# Nanobody side chains at the surface of a phosphoglycerate mutase

The target is a phosphoglycerate mutase from Bacteroidota.

Target sequence: MKTIFLLRHAKSDWSNKELLDYNRPLNNRGLKDASFMSKLLKDKLSFIEAVYSSTATRAEQTTHFFAKEFGIKKEDVYWKKEIYDYHYEMQKLIRILLTIENRFQQVLFVGHNPGISEMAFYLCGEPCITMPTCCILKIELQINHWEEISANCGNYIFQEYPKKYKNK

Starting nanobody, numbered sequentially along the chain: QVQLQESGGGLVQPGGSLRLSCAASGSIDNLIAMGWYRQDPGKGRELVALIIDDDLYTYAGSVKGRFTISRDNAKNTVYLEMSSLKPEDTAVYYCNAQDSEYYEDYDGFWGQGTQVTVSS

Structure prediction before any mutation:
Amino acid sequence: MKTIFLLRHAKSDWSNKELLDYNRPLNNRGLKDASFMSKLLKDKLSFIEAVYSSTATRAEQTTHFFAKEFGIKKEDVYWKKEIYDYHYEMQKLIRILLTIENRFQQVLFVGHNPGISEMAFYLCGEPCITMPTCCILKIELQINHWEEISANCGNYIFQEYPKKYKNK
Amino acid sequence: QVQLQESGGGLVQPGGSLRLSCAASGSIDNLIAMGWYRQDPGKGRELVALIIDDDLYTYAGSVKGRFTISRDNAKNTVYLEMSSLKPEDTAVYYCNAQDSEYYEDYDGFWGQGTQVTVSS
Repeated sequence: MKTIFLLRHAKSDWSNKELLDYNRPLNNRGLKDASFMSKLLKDKLSFIEAVYSSTATRAEQTTHFFAKEFGIKKEDVYWKKEIYDYHYEMQKLIRILLTIENRFQQVLFVGHNPGISEMAFYLCGEPCITMPTCCILKIELQINHWEEISANCGNYIFQEYPKKYKNK
Repeated sequence: QVQLQESGGGLVQPGGSLRLSCAASGSIDNLIAMGWYRQDPGKGRELVALIIDDDLYTYAGSVKGRFTISRDNAKNTVYLEMSSLKPEDTAVYYCNAQDSEYYEDYDGFWGQGTQVTVSS
């Protein structure tokens, strides 16, 4: 059995309109949400074996908090610009999943909408609402090798996102 | 609660250099990020430079290679070393700090601002 945790990057800063989208950082809400959600995920899990992440600035910053909580050094993260490049091309994102090393059983995958939400639906068929920023979605894949990924090969287990924990 | 004390602004010629300082005090144990923002008259604040957990450094594209953010952990002070200053760098510069507490107030803590003016 393989397990994937899909994470959409936290909320972005739109204050600088001259910035290339690839370089757009998190806003202050995104920083707090990423810090909070990384600790929440750590409280639910003993370990994550690998992190595959988009290289866009907002994804890198989001991944920083999660990798730190699980003791994964920045140089050990699998940084994939393709996760940013293919965020409108869900089938190409799936091909990235096929390349995950089979020694990894529990993997965190950090990406962008709409592709990451479409990938979630492809894997488990659940009517997962469009993943909000900093949303974590756990899917247990009924496969022994990452190359076996196909439509509806997984079971939705849980979804966590910042708004669940706001009372005001 | 976190108090931020800024200093180091001033008037400088194009091509000149300045160093801004931001000293943090109070409940600083849970800070996850500190950085500098700037504001042109009549516009919103924009990010200039950010340090996340002393590990990840981010710069606005317009200042990359000219500005350097750093932190002295013993003094809980963040610096912005500004070089090769241009007239478009003229702004009020604000220090901001974010903590790990989840209070539904995402604004964080702000200094009072320090004016930087680049004029020939």

All structures and outcomes here are computed predictions, not measurements.

## Trial 1: T58D

According to the prediction, the T58D variant binds far worse than the starting design, which remains the incumbent. The binder's Thr58, in CDR2, hydrogen-bonds to the target's Gln61. The aspartate variant cannot be placed reliably, so its contacts are unknown, but a charge may be costly to accommodate here.

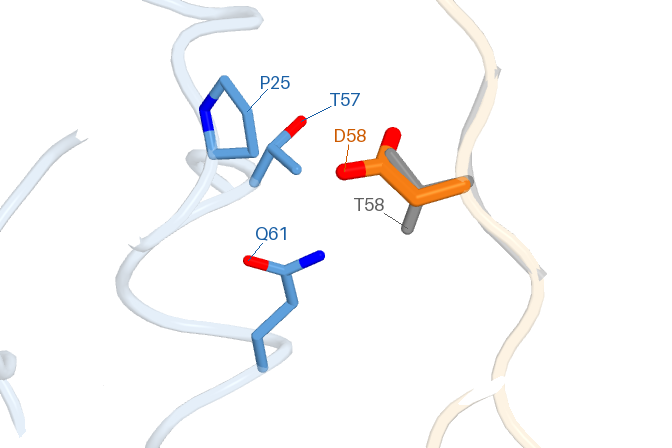
T58D overlaid on the earlier pose near target Pro25, Thr57 and Gln61, with the old side chain gray, the new one orange and target residues blue. The close-ups each come from a single predicted structure, whose polar contacts are dashed; some don't hold up in repeat predictions, and the text doesn't count them.

## Trial 2: I32M

With I32M, the binder is expected to bind about as tightly, and the incumbent stays. Ile32, in CDR1, rests against the target's Leu31 and Phe65. Methionine keeps both and also reaches the target's Lys32 and Ser35, yet the extra reach brings no clear benefit.

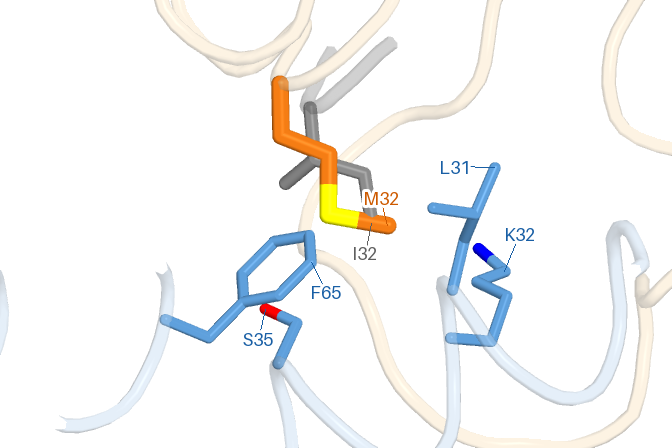
I32M beside target Leu31, Lys32, Ser35 and Phe65.

## Trial 3: I52G

In this binder, I52G is predicted to reduce binding sharply. Ile52, in CDR2, nestles among the target's helical residues Leu31, Gln61, His64 and Phe65. Glycine yields no trustworthy model of the complex, plausibly because removing the side chain empties a largely hydrophobic site.

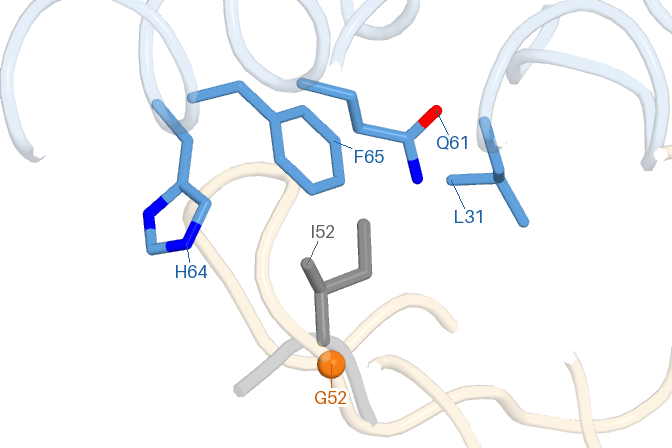
I52G overlaid on the earlier pose, with target Leu31, Gln61, His64 and Phe65.

## Trial 4: T58S

The prediction has the T58S variant binding worse than the incumbent. Serine retains a hydroxyl but loses threonine's hydrogen bond to the target's Gln61, and only grazes that residue, Pro25 and Thr57. Without the methyl group, it is probably too small and mobile to engage this surface.

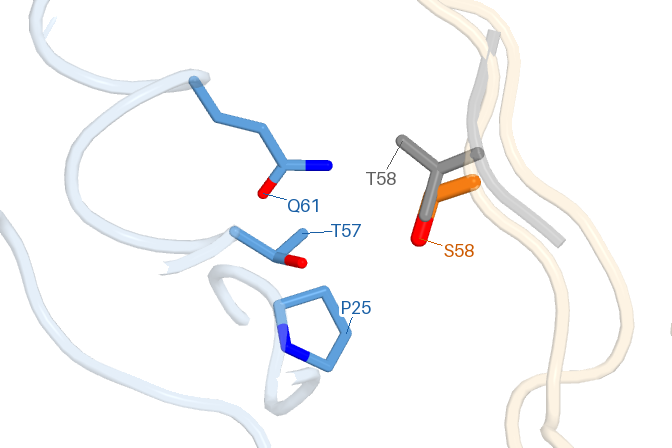
T58S near target Pro25, Thr57 and Gln61.

## Trial 5: I52N

With I52N, the modelled binder holds the target far less tightly. Asparagine approaches isoleucine in size, but no dependable binding arrangement emerges. Its polar amide is presumably a poor replacement for hydrocarbon against the target's Leu31 and Phe65.

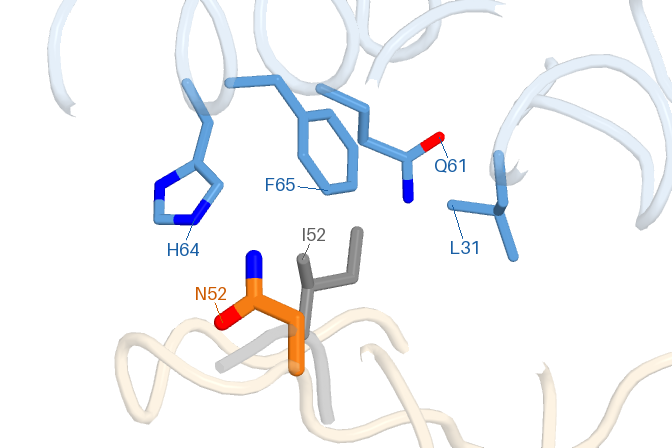
I52N overlaid on the earlier pose, with target Leu31, Gln61, His64 and Phe65.

## Trial 6: Y106R

Y106R boosts predicted binding, and this variant becomes the incumbent. Tyr106, in CDR3, lies against the target's Arg29, Lys32 and Lys166, hydrogen-bonding to the last. Arginine makes no lasting contact with the target. Instead, the binder's Gln98 now leans on Lys32, and its Glu104 gains a backbone hydrogen bond to that lysine. The benefit may be indirect, coming from a resettling of the loop.

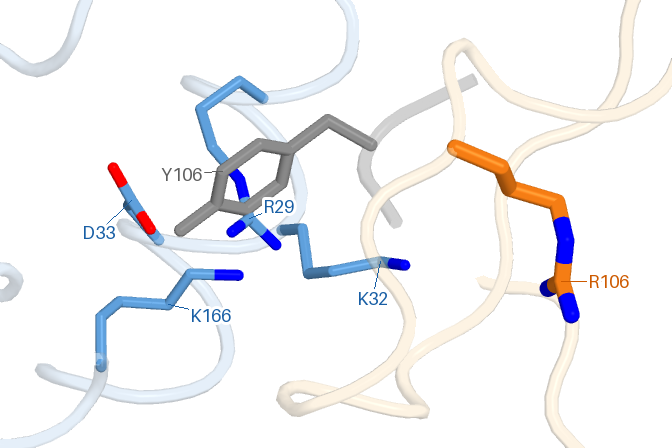
Y106R with target Arg29, Lys32, Asp33 and Lys166.

## Trial 7: Q98L

According to the prediction, the Q98L variant binds better than the incumbent and replaces it, carrying Y106R along. Gln98, in CDR3, hydrogen-bonds to the target's Lys32 and to the backbone of Asn28. Leucine forfeits these bonds but stays against both residues and adds Leu31.

The binder's Asp107 also settles against Asn28, while its Ile32 leaves Leu31, Tyr102 leaves Tyr165, and Glu104 loses its bond to Lys32. A snug nonpolar fit seems to be worth more here than the hydrogen bonds it displaces.

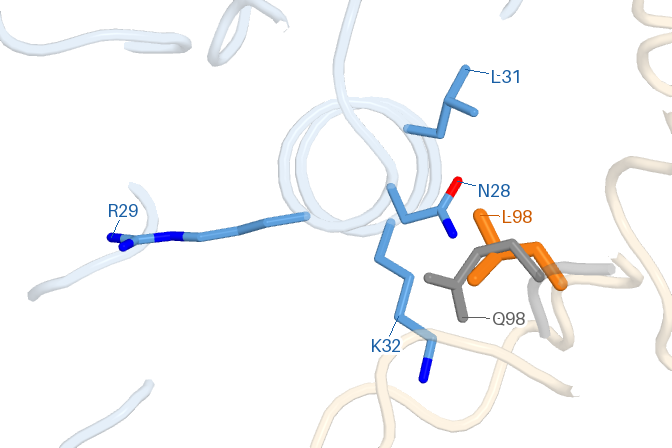
Q98L among target Asn28, Arg29, Leu31 and Lys32.

## Trial 8: L98F

With L98F, the binder is expected to bind far less tightly. Leucine's contacts with the target's Asn28, Leu31 and Lys32 give way to an uncertain placement. Phenylalanine is also hydrophobic, so the likely difficulty is shape: its broad, rigid ring may not fit against this helix.

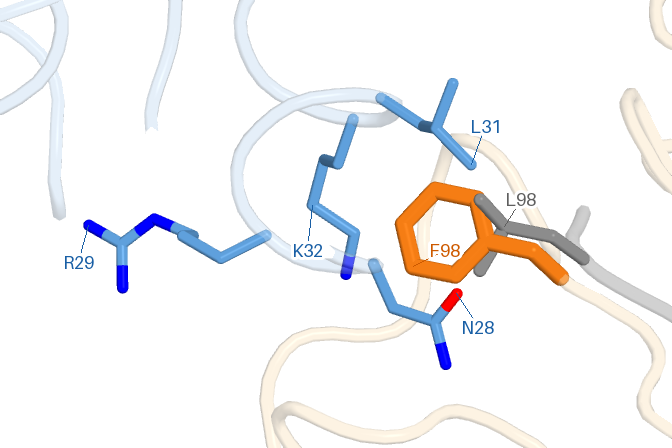
L98F with target Asn28, Arg29, Leu31 and Lys32.

## Trial 9: L98D

In this binder, L98D greatly reduces computed binding, and Leu98 stays. Aspartate might in principle pair with the target's Lys32, but the variant has no reliable bound model. Stripping water from a carboxylate beside the target's Leu31 probably costs more than such a pairing could repay.

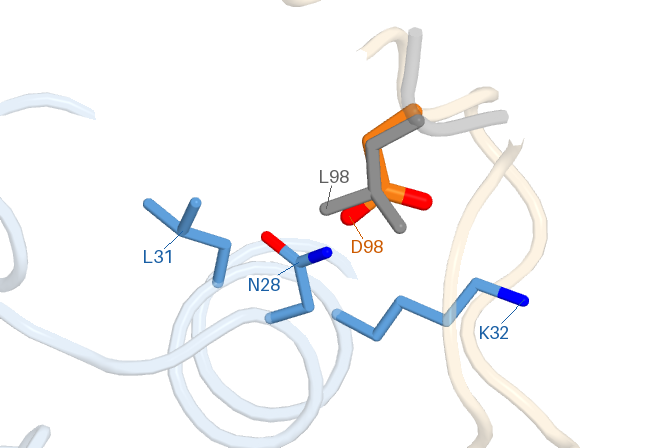
L98D overlaid on the earlier pose, with target Asn28, Leu31 and Lys32.

## Trial 10: I52Q

The I52Q variant is predicted to bind far worse than the incumbent. Glutamine is longer than asparagine, yet it too leaves the complex poorly defined. The two amides together suggest that the site at the target's Leu31 and Phe65 needs nonpolar character as well as volume.

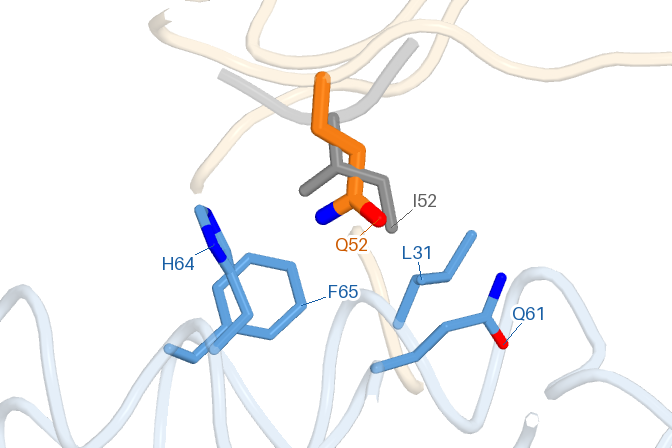
I52Q overlaid on the earlier pose, with target Leu31, Gln61, His64 and Phe65.

## Trial 11: Y102D

With Y102D, the binder appears in the prediction to bind less tightly. Tyr102, in CDR3, spreads across the target's Lys32, Asp33, Phe36 and Lys166 and hydrogen-bonds to Asp33. Aspartate makes only a backbone hydrogen bond to Lys32. The binder's neighboring Tyr103 takes over at Asp33 and Phe36, apparently an incomplete substitute.

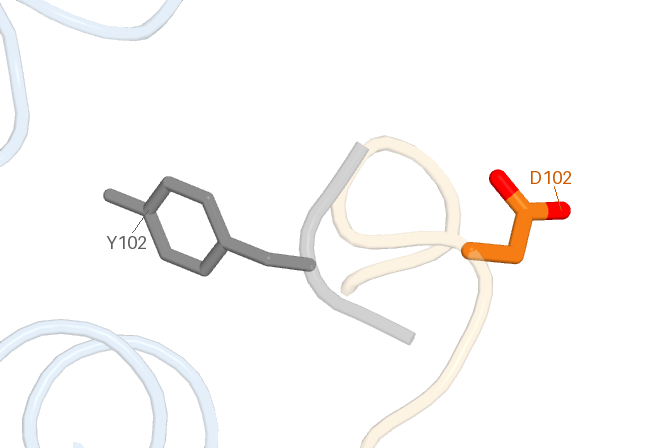
Y102D with the old binder overlaid on the new pose, where no target residue is close enough to be drawn.

## Trial 12: Y102A

Y102A is predicted to weaken binding greatly, so Tyr102 stays. Alanine merely brushes the target's Lys32, and this time Tyr103 does not step in. The binder's Asp105 gains a backbone hydrogen bond to Lys32 and its Arg106 meets Arg29, but its Asp107 loses hold of Asn28. These shifts seem a poor exchange for an aromatic ring at Asp33 and Phe36.

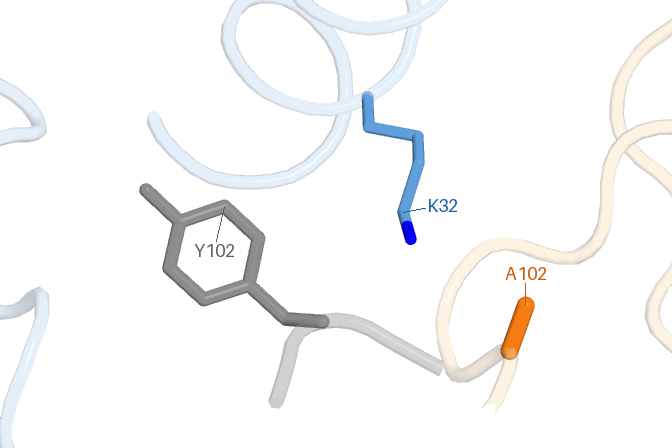
Y102A near target Lys32, with the old binder overlaid on the new pose.

## Trial 13: T58Y

According to the prediction, the T58Y variant binds better and becomes the incumbent, retaining Y106R/Q98L. Tyrosine gives up the hydrogen bond to the target's Gln61 and lies against Pro25 and Thr57. In the binder's framework, Leu47 loses contact with Pro25, and Arg45 loses a backbone hydrogen bond to Ser15.

Aromatic rings often sit well on proline. Taken with the serine and aspartate results, this suggests that position 58 rewards broad, uncharged contact and can do without the bond to Gln61.

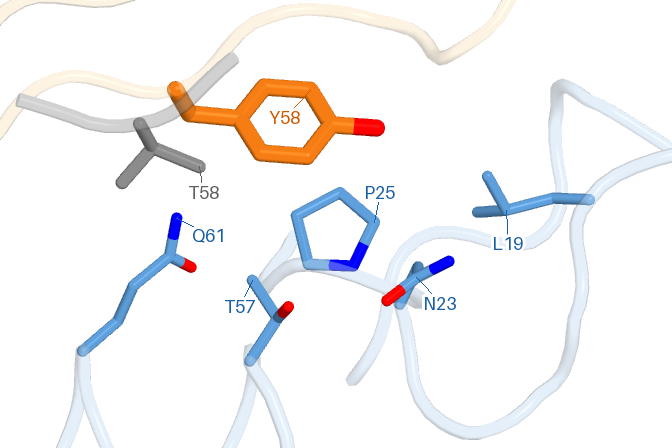
T58Y with target Leu19, Asn23, Pro25, Thr57 and Gln61.

## Trial 14: I52M

With I52M, the modelled binder holds the target less tightly. Methionine keeps isoleucine's contacts with the target's Gln61 and Phe65 but misses Leu31. The binder's Ile32 picks up Leu31, Lys32 and Ser35, while its Asp55 loses both His64 and a salt bridge to Lys68. The penalty is milder than with glycine or the amides, suggesting that hydrophobicity helps but isoleucine's branched shape also matters.

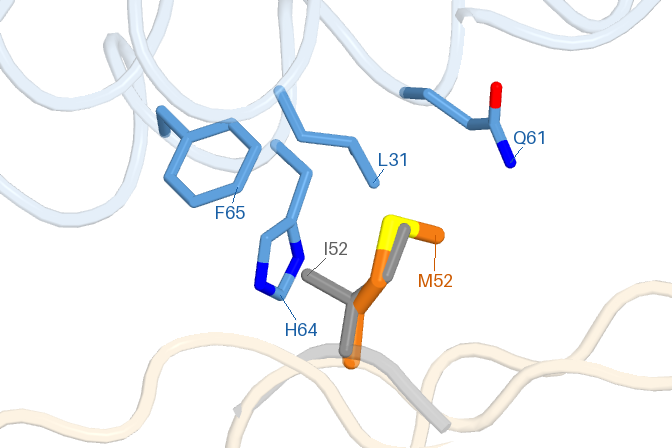
I52M among target Leu31, Gln61, His64 and Phe65.

## Trial 15: Y103G

In this binder, Y103G leaves predicted binding essentially unchanged and is not carried forward. Tyr103, in CDR3, only skims the target's Phe36, Tyr165 and Lys166, and glycine makes no sustained contact. The binder's Ile32 gains contact with Lys32, and its Leu47 returns to Pro25. With Tyr102 in place, the neighboring ring seems dispensable.

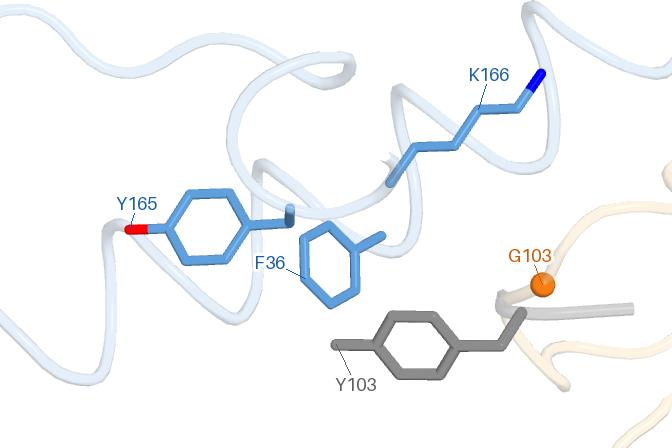
Y103G near target Phe36, Tyr165 and Lys166.

## Trial 16: Y102D

The Y102D variant, now made with Tyr58 present, is predicted to bind far worse than the incumbent. Again aspartate offers only a backbone hydrogen bond to the target's Lys32, and the binder's Tyr103 moves onto Asp33 and Phe36. This time its Asp107 also loses a hydrogen bond to Asn28, which may contribute to the larger setback.

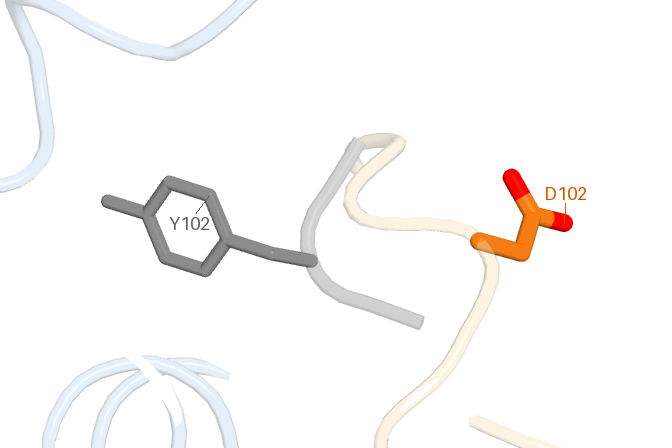
Y102D with the old binder overlaid on the new pose and no target residue near enough to be drawn.

## What this target wants from a binder

The best design combines T58Y/Q98L/Y106R and is predicted to bind far better than the start, with a confidently modelled interface.

Final sequence: QVQLQESGGGLVQPGGSLRLSCAASGSIDNLIAMGWYRQDPGKGRELVALIIDDDLYYYAGSVKGRFTISRDNAKNTVYLEMSSLKPEDTAVYYCNALDSEYYEDRDGFWGQGTQVTVSS

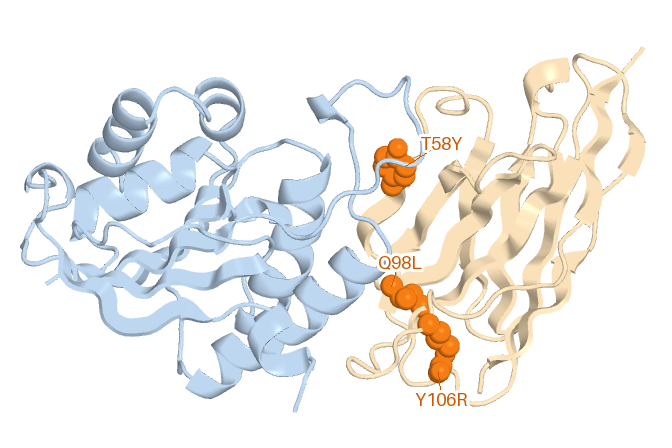
The final complex, with the target pale blue, the binder pale orange and the side chains that differ from the start as orange spheres.

The predictions favor well-fitted, uncharged side chains at four binder positions. Position 52 prefers branched, hydrophobic isoleucine against the target's Leu31, Gln61 and Phe65. Position 98 prefers leucine against Asn28, Leu31 and Lys32. Tyrosine suits position 58, over Pro25 and Thr57, and position 102, where it covers Phe36 and hydrogen-bonds to Asp33.

Polar contacts surround these residues in the model, though no swap tests them directly. The binder's Asp53 and Asp55 form salt bridges with the target's Lys68, and Asp99 with Lys32. Its Tyr37, Asn96 and Asp107 hydrogen-bond to Asn28. Elsewhere, the binder tolerates methionine at 32 and glycine at 103, and arginine is favored over tyrosine at 106, probably for indirect reasons.

The predictions disfavor aspartate at 58, 98 or 102, and shrinking the side chain at 52, 58 or 102. They also argue against amides or methionine at 52 and a phenylalanine ring at 98, where shape seems to count as well as hydrophobicity.